Biochemist: The target is a DUF3060 domain-containing protein: MKKLLLSVSLVGLGVMGFAQDEMKKVEKETVEVVAQPDGSIVIEGDNKEESVSLNGEKLIVKGNNIVVHGAGDASEVIVEGDGCQVVVDSSEKIDIQGSKSYVYYRKGEPETKVSDGSAVQKIDS

The starting nanobody is: QVQLVESGGGLVQPGRSLRLSCAASGYDFEKYRMAWYRQAPGKQRELVASILDEEHINYADSVKGRFTISRDNGKNTVYLQMNSLKPEDTAVYYCNVPVLGYWGQGTQVTVSS

The predicted pose of the binder on its target:
């Protein structure tokens, strides 16, 4: 399987993008966010914070203690790991399999499947 | 409205300790991971420690074994106990709700002989 090299914008941090202005060598950057052949976005590893852009993709969070800033709309959010916190603008489906993991959304009415000790919560803005 | 108010900073000599507090309000505190970040002059803001609960804690390598993060959900407060302070720990320390992107105003820690 070939790993699709995905450049993840860190615009959410507000500093790193501008410091690298005109670098445009996104091919040099290696991120642990992996796009799958079906268009899914997979975040692996532990103890990290990632920002992703979403335009209808399935988002899969496989590690523990991960914070994900999702900008945009997912078709599905799947959280397999424990202690994760994920925000998206919207999602049609949310499946939390891990413990103490939370998915936050701003709009819509997702279908949810949530393990004990985890939660889905609508937030303002 | 979310508010995060840090306190406990100051000027101390190397090898001493400080304890930072962050009083939080305006959201459901217990459900959110809380973090301490720091920023030294001319440097990028960096993660120091984060906590969801006693089983979900993360530390930057540079502070492991010296700093301890904790929280008291009954008081809506997160703490950072900073032991064996070094001049390299000098920075403004910020309390933060990572998933929501809310930040406190910061408290200055200066470690100087």
């Amino acid at each position: 399987m070939k790993k699709l090299l995905l450049s993840v914008s860190l615009v959410g941090l507000g500093v790193m993008g501008f410091a690298q202005d005109e670098m445009k060598k996104v091919e040099k950057e290696t991120v642990e966010v992996v796009a799958q052949p079906d268009g899914s976005i997979v975040i692996e590893g532990d103890n990290k914070e990632e920002s992703v852009s979403l335009n209808g993709e399935k988002l899969i969070v496989k590690g523990n203690n991960i914070v994900v800033h999702g900008a945009g709309d997912a078709s599905e959010v799947i959280v397999e790991g424990d202690g994760c916190q994920v925000v998206v603008d919207s999602s049609e489906k949310i499946d939390i399999q891990g413990s103490k993991s939370y998915v936050y959304y701003r709009k819509g009415e997702p279908e949810t499947k949530v393990s004990d000790g985890s939660a889905v919560q609508k937030i303002d803005s | 409205q979310v508010q995060l108010v840090e306190s406990g900073g100051g000027l101390v000599q190397p090898g001493r300790s400080l304890r930072l507090s962050c009083a939080a309000s305006g959201y459901d505190f217990e459900k959110y991971r809380m973090a301490w970040y720091r920023q030294a002059p001319g440097k990028q803001r960096e993660l120091v420690a984060s906590i969801l609960d006693e089983e979900h804690i993360n530390y930057a390598d540079s502070v492991k074994g010296r700093f301890t993060i904790s929280r008291d959900n009954g008081k809506n407060t997160v703490y950072l106990q900073m032991n064996s302070l070094k001049p390299e720990d000098t920075a403004v320390y910020y309390c933060n709700v990572p998933v929501l992107g809310y930040w406190g105003q910061g408290t200055q820690v200066t470690v100087s002989s």

Structural biologist: Every structure and outcome here comes from prediction, and none from measurement.

Biochemist: What does L52D do in the binder's CDR2?

Structural biologist: It is expected to hurt badly. Leu52 rests against the target's Gly83, Lys100 and Tyr102, whereas the variant has no reliable pose. Aspartate probably sacrifices nonpolar contact and is costly to strip of water. The starting design remains our reference.

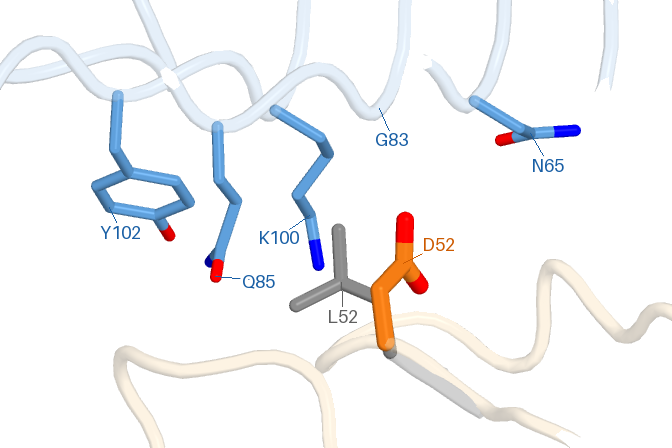
L52D overlaid on the earlier pose, with the old side chain gray, the new one orange, and target residues including Gly83, Lys100 and Tyr102 blue. Dashes in these pictures mark polar contacts in a single prediction; a bond that most other predictions lack is treated as absent in the text.

Biochemist: And R33N/H56S, across CDR1 and CDR2?

Structural biologist: Predicted affinity is far lower, so both are dropped. Arg33 hydrogen-bonds with the target's Asn65, Gly83 and Gln85, while His56 lies against target Asn65, Gly83 and Lys100. The variant cannot be placed with confidence. Shorter side chains may fail to reach, but neither replacement can be blamed separately.

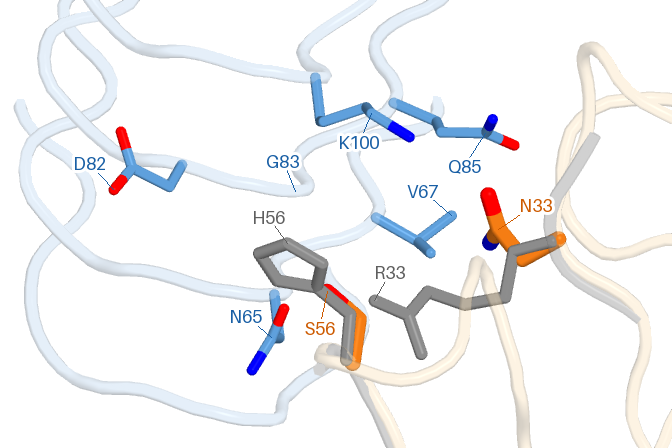
R33N/H56S overlaid on the earlier pose, near target Asn65, Gly83, Gln85 and Lys100.

Biochemist: What about K31M in CDR1?

Structural biologist: It outperforms the reference in silico and takes its place. The pose shifts, yet methionine, like lysine, touches target Tyr102 and hydrogen-bonds through its backbone to target Gln85 and Tyr104. These unchanged contacts don't explain the gain.

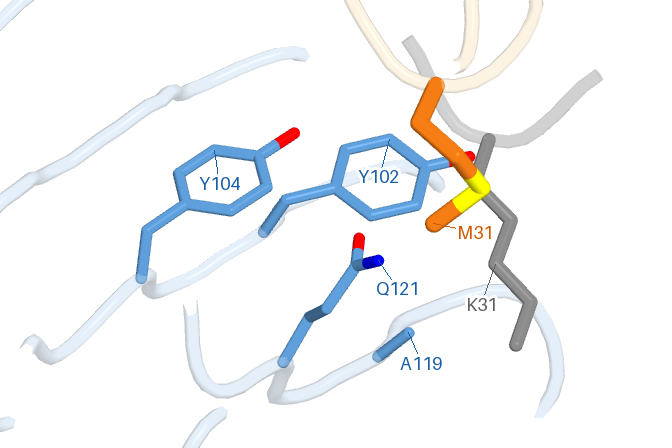
K31M beside target Tyr102, Tyr104 and Gln121.

Biochemist: And M31F at the same position?

Structural biologist: Predicted affinity is about level, so Met31 stays. Phenylalanine keeps those contacts in a shifted pose, suggesting that a ring fits but adds nothing.

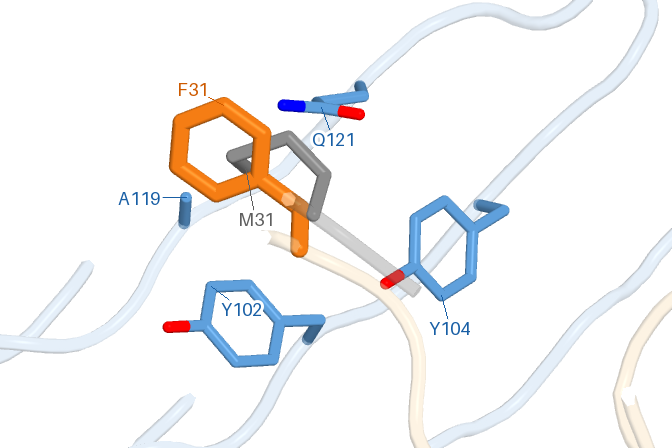
M31F beside target Tyr102, Tyr104 and Gln121.

Biochemist: How does V99M fare in CDR3?

Structural biologist: It is expected to help, and is carried forward. Valine contacts the target's strand residues Gln85, Val87 and Tyr104; methionine also reaches Val86, perhaps because a longer, flexible chain fits that surface better. The pose moves too: binder Asn58 and the Ile57 backbone gain hydrogen bonds to target Asn65, while binder Leu52 and His56 leave target Lys100.

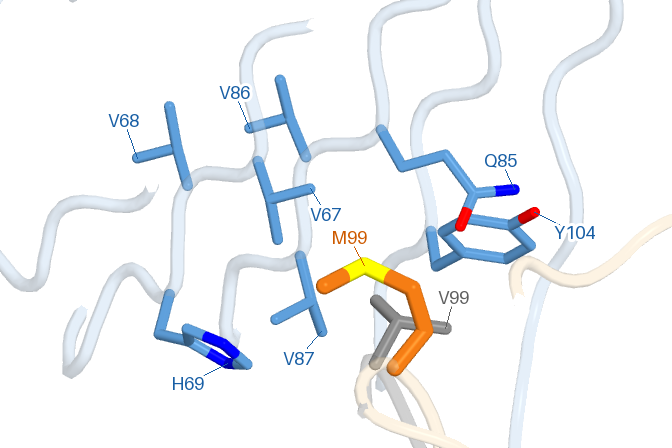
V99M near target Gln85, Val86, Val87 and Tyr104, with the old binder overlaid on the new pose.

Biochemist: What happens with L52R?

Structural biologist: It underperforms severely in silico, and leucine stays. Arginine trades contact with target Gly83 for Gln85 and hydrogen-bonds to target Tyr102. Other hydrogen bonds form as the pose shifts, but the backbones of binder Met31 and Arg33 lose theirs to target Gln85, and Arg33 loses its bond to the target's Gly83 backbone. Accommodating arginine seems to disturb CDR1.

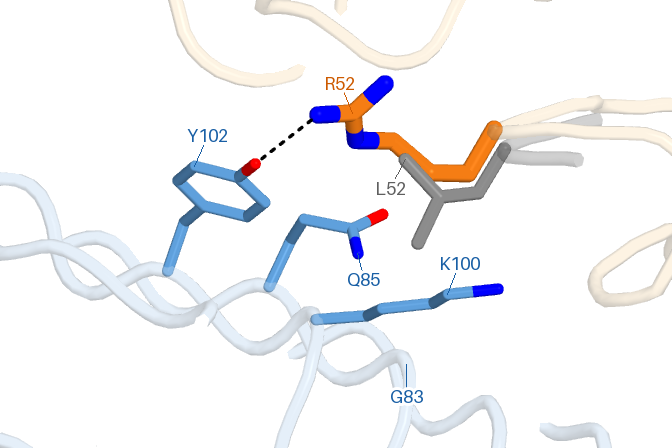
L52R among target Gly83, Gln85, Lys100 and Tyr102.

Biochemist: And N58L in CDR2?

Structural biologist: Predicted affinity is higher, making this the reference. Asparagine touches target Asn47 and hydrogen-bonds to Asn65; leucine lies against target Asn47 and Lys48. Nonpolar packing apparently outweighs losing both that bond and the one from binder Arg33 to target Gly83.

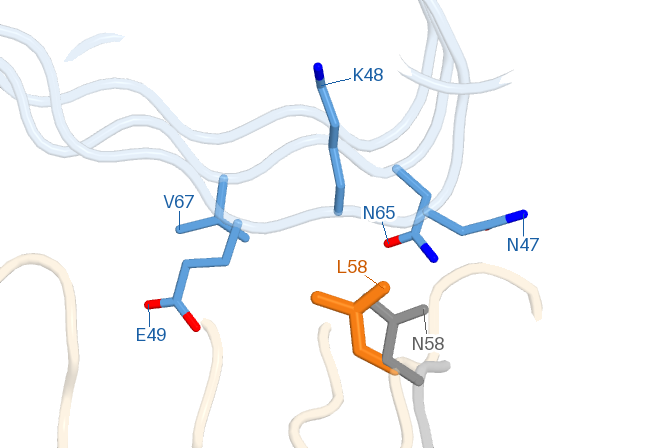
N58L near target Asn47, Lys48 and Asn65.

Biochemist: What does E30D change in CDR1?

Structural biologist: It is expected to make little difference, so Glu30 remains. Neither acidic side chain makes lasting contact with the target.

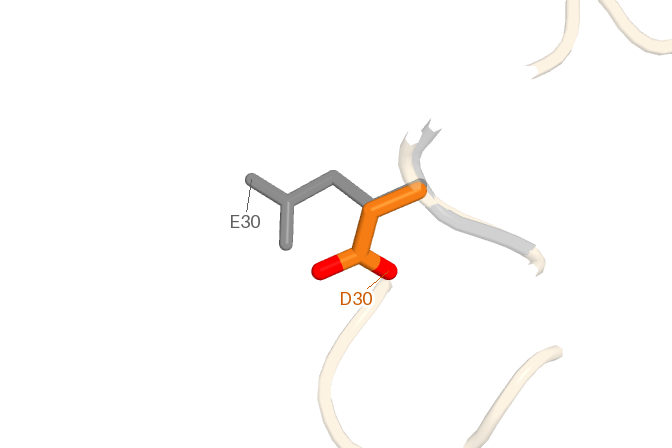
E30D, with the old binder overlaid on the new pose and no target residue close enough to draw.

Biochemist: How about L100F in CDR3?

Structural biologist: That is expected to hurt, and is not kept. Both side chains rest on target Ile123. The ring may fit less comfortably, though the contacts show no clear cause.

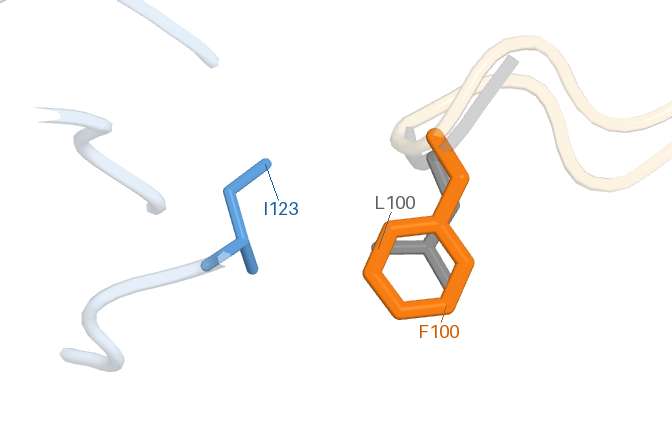
L100F beside target Ile123, with the old binder overlaid on the new pose.

Biochemist: And L58F/M99K together?

Structural biologist: Predicted affinity is much lower, so the reference stands. Binder Leu58 covers target Asn47 and Lys48, and Met99 covers the patch around target Val87, but the variant yields no trustworthy pose. A charge on that largely nonpolar patch could be costly, as could a ring at 58; the pair doesn't separate them.

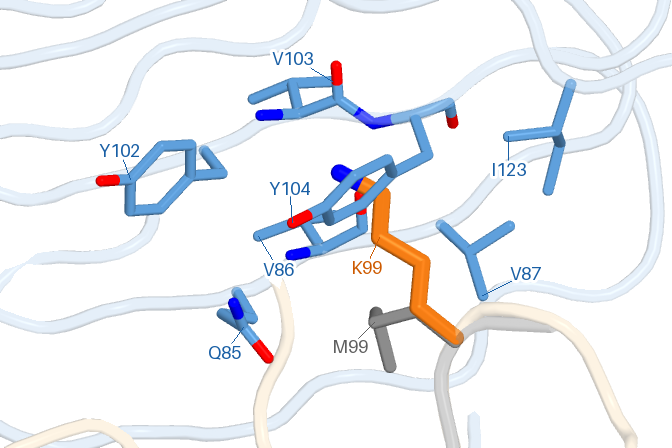
M99K overlaid on the earlier pose, near target Gln85, Val86, Val87 and Tyr104.

Biochemist: What about L58Y alone?

Structural biologist: It underperforms by a wide margin in silico, and Leu58 stays. Leucine's packing gives way to glancing contact with target Asn47 and Asn65, although binder Tyr32 gains a hydrogen bond to target Gln121. The site may suit a compact aliphatic group better than a long ring.

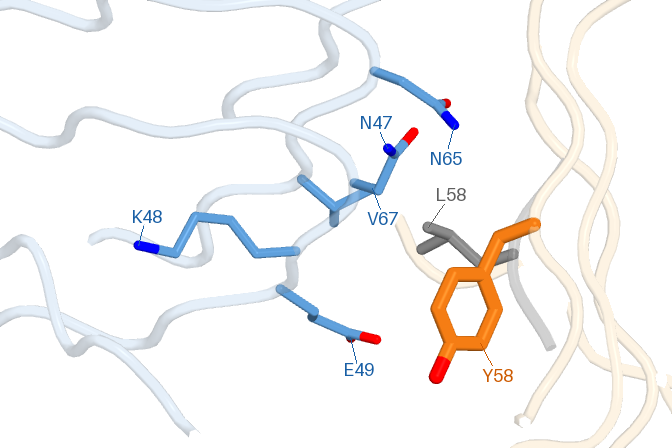
L58Y near target Asn47, Lys48 and Asn65.

Biochemist: How does L100A compare?

Structural biologist: It roughly ties in silico, leaving Leu100 in place. Alanine only grazes target Ile123, but binder Tyr32 now reaches that residue and binder Met99 reaches target His69, which may compensate.

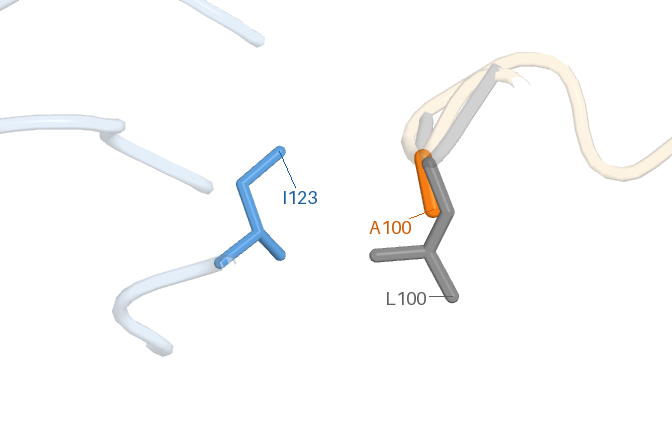
L100A beside target Ile123, with the old binder overlaid on the new pose.

Biochemist: And H56R in CDR2?

Structural biologist: It is expected to hurt greatly, so histidine remains. Arginine keeps the contacts with target Asn65 and Gly83 and adds Lys100, hydrogen-bonding to its backbone. However, the pose shifts, binder Asp53 loses its salt bridge to that lysine, and binder Leu52 leaves Gly83. An added positive charge plausibly upsets the ion pair.

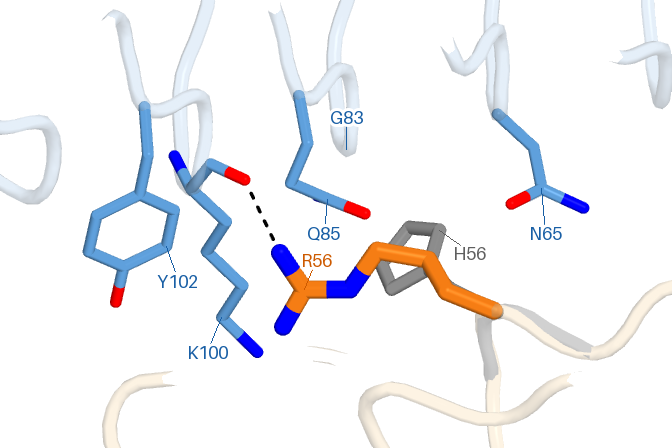
H56R near target Asn65, Gly83 and Lys100, with the old binder overlaid on the new pose.

Biochemist: What comes of L52F/E55V, both in CDR2?

Structural biologist: The pair outperforms the reference in silico, and both are kept. Phenylalanine meets target Gln85 and Tyr102, where leucine meets Gly83 and Tyr102. Val55 gives up glutamate's salt bridge to target Lys100 and finds no stable partner. Elsewhere, binder Tyr32 gains target Ile123, and binder Arg33 bonds to Gln85 through its side chain instead of its backbone. Aromatic packing may contribute, but neither replacement is tested alone.

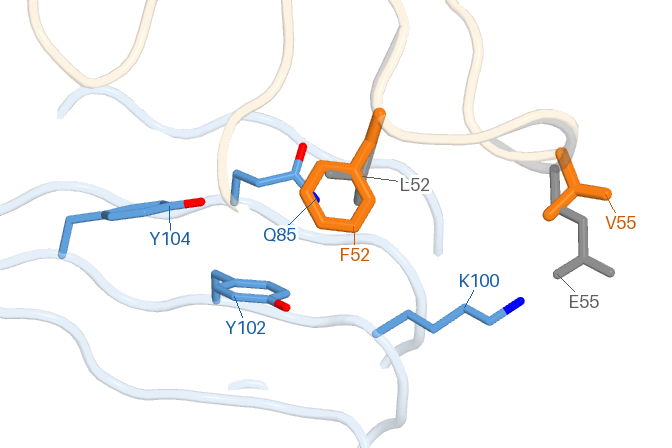
L52F/E55V near target Gln85, Lys100 and Tyr102, with the old binder overlaid on the new pose.

Biochemist: What about Y32W in CDR1?

Structural biologist: Predicted affinity is lower, so tyrosine stays. Tryptophan holds on to target Tyr104 but exchanges Ile123 for Gln121. Binder Met31 loses its contacts with target Tyr102 and Gln121 and its backbone bond to Tyr104, suggesting that the larger ring displaces its neighbor.

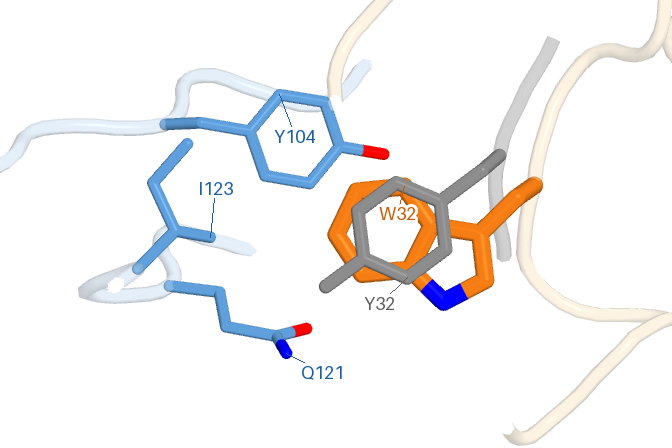
Y32W among target Tyr104, Gln121 and Ile123.

Biochemist: And Y32V?

Structural biologist: It underperforms heavily in silico and is set aside. Where tyrosine spans target Tyr104 and Ile123, valine merely brushes Tyr104, and binder Met31 loses target Gln121. Valine is probably too short.

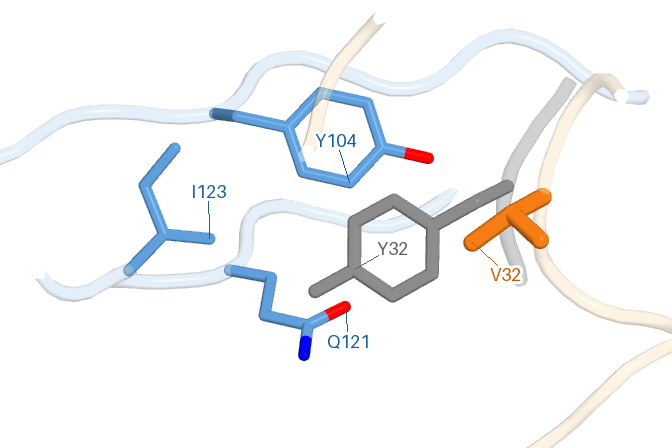
Y32V among target Tyr104, Gln121 and Ile123.

Biochemist: Which design is best overall?

Structural biologist: The one carrying K31M/L52F/E55V/N58L/V99M, with a confidently modelled interface and far higher predicted affinity than the start: QVQLVESGGGLVQPGRSLRLSCAASGYDFEMYRMAWYRQAPGKQRELVASIFDEVHILYADSVKGRFTISRDNGKNTVYLQMNSLKPEDTAVYYCNVPMLGYWGQGTQVTVSS

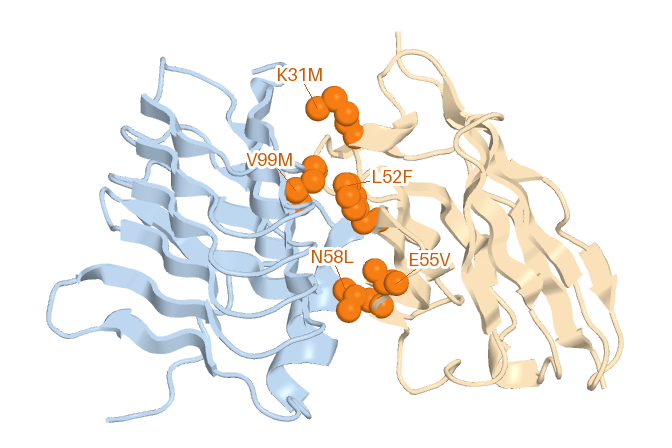
The final complex, with the target pale blue, the binder pale orange, and side chains that differ from the start as orange spheres.

Biochemist: So what does this target want from a binder?

Structural biologist: The predictions favor well-sized nonpolar side chains: methionine at binder position 99 against target Val86, Val87 and Tyr104, leucine at 58 against target Asn47 and Lys48, and methionine or phenylalanine at 31 beside target Tyr102. They also favor tyrosine at 32 across target Tyr104 and Ile123, and phenylalanine at 52, at least alongside Val55.

Around these, the best model keeps polar partners: binder Arg33 bonding to target Asn65 and Gln85, His56 against target Asn65 and Gly83, and Asp53 paired with target Lys100. Binder position 30 tolerates either acid, and 100 accepts leucine or alanine.

The predictions disfavor aspartate or arginine at binder position 52, arginine at 56, tyrosine at 58, phenylalanine at 100, tryptophan or valine at 32, and the pairs R33N/H56S and L58F/M99K. They also suggest that a new hydrogen bond is worth little if neighboring residues lose their contacts to make room for it.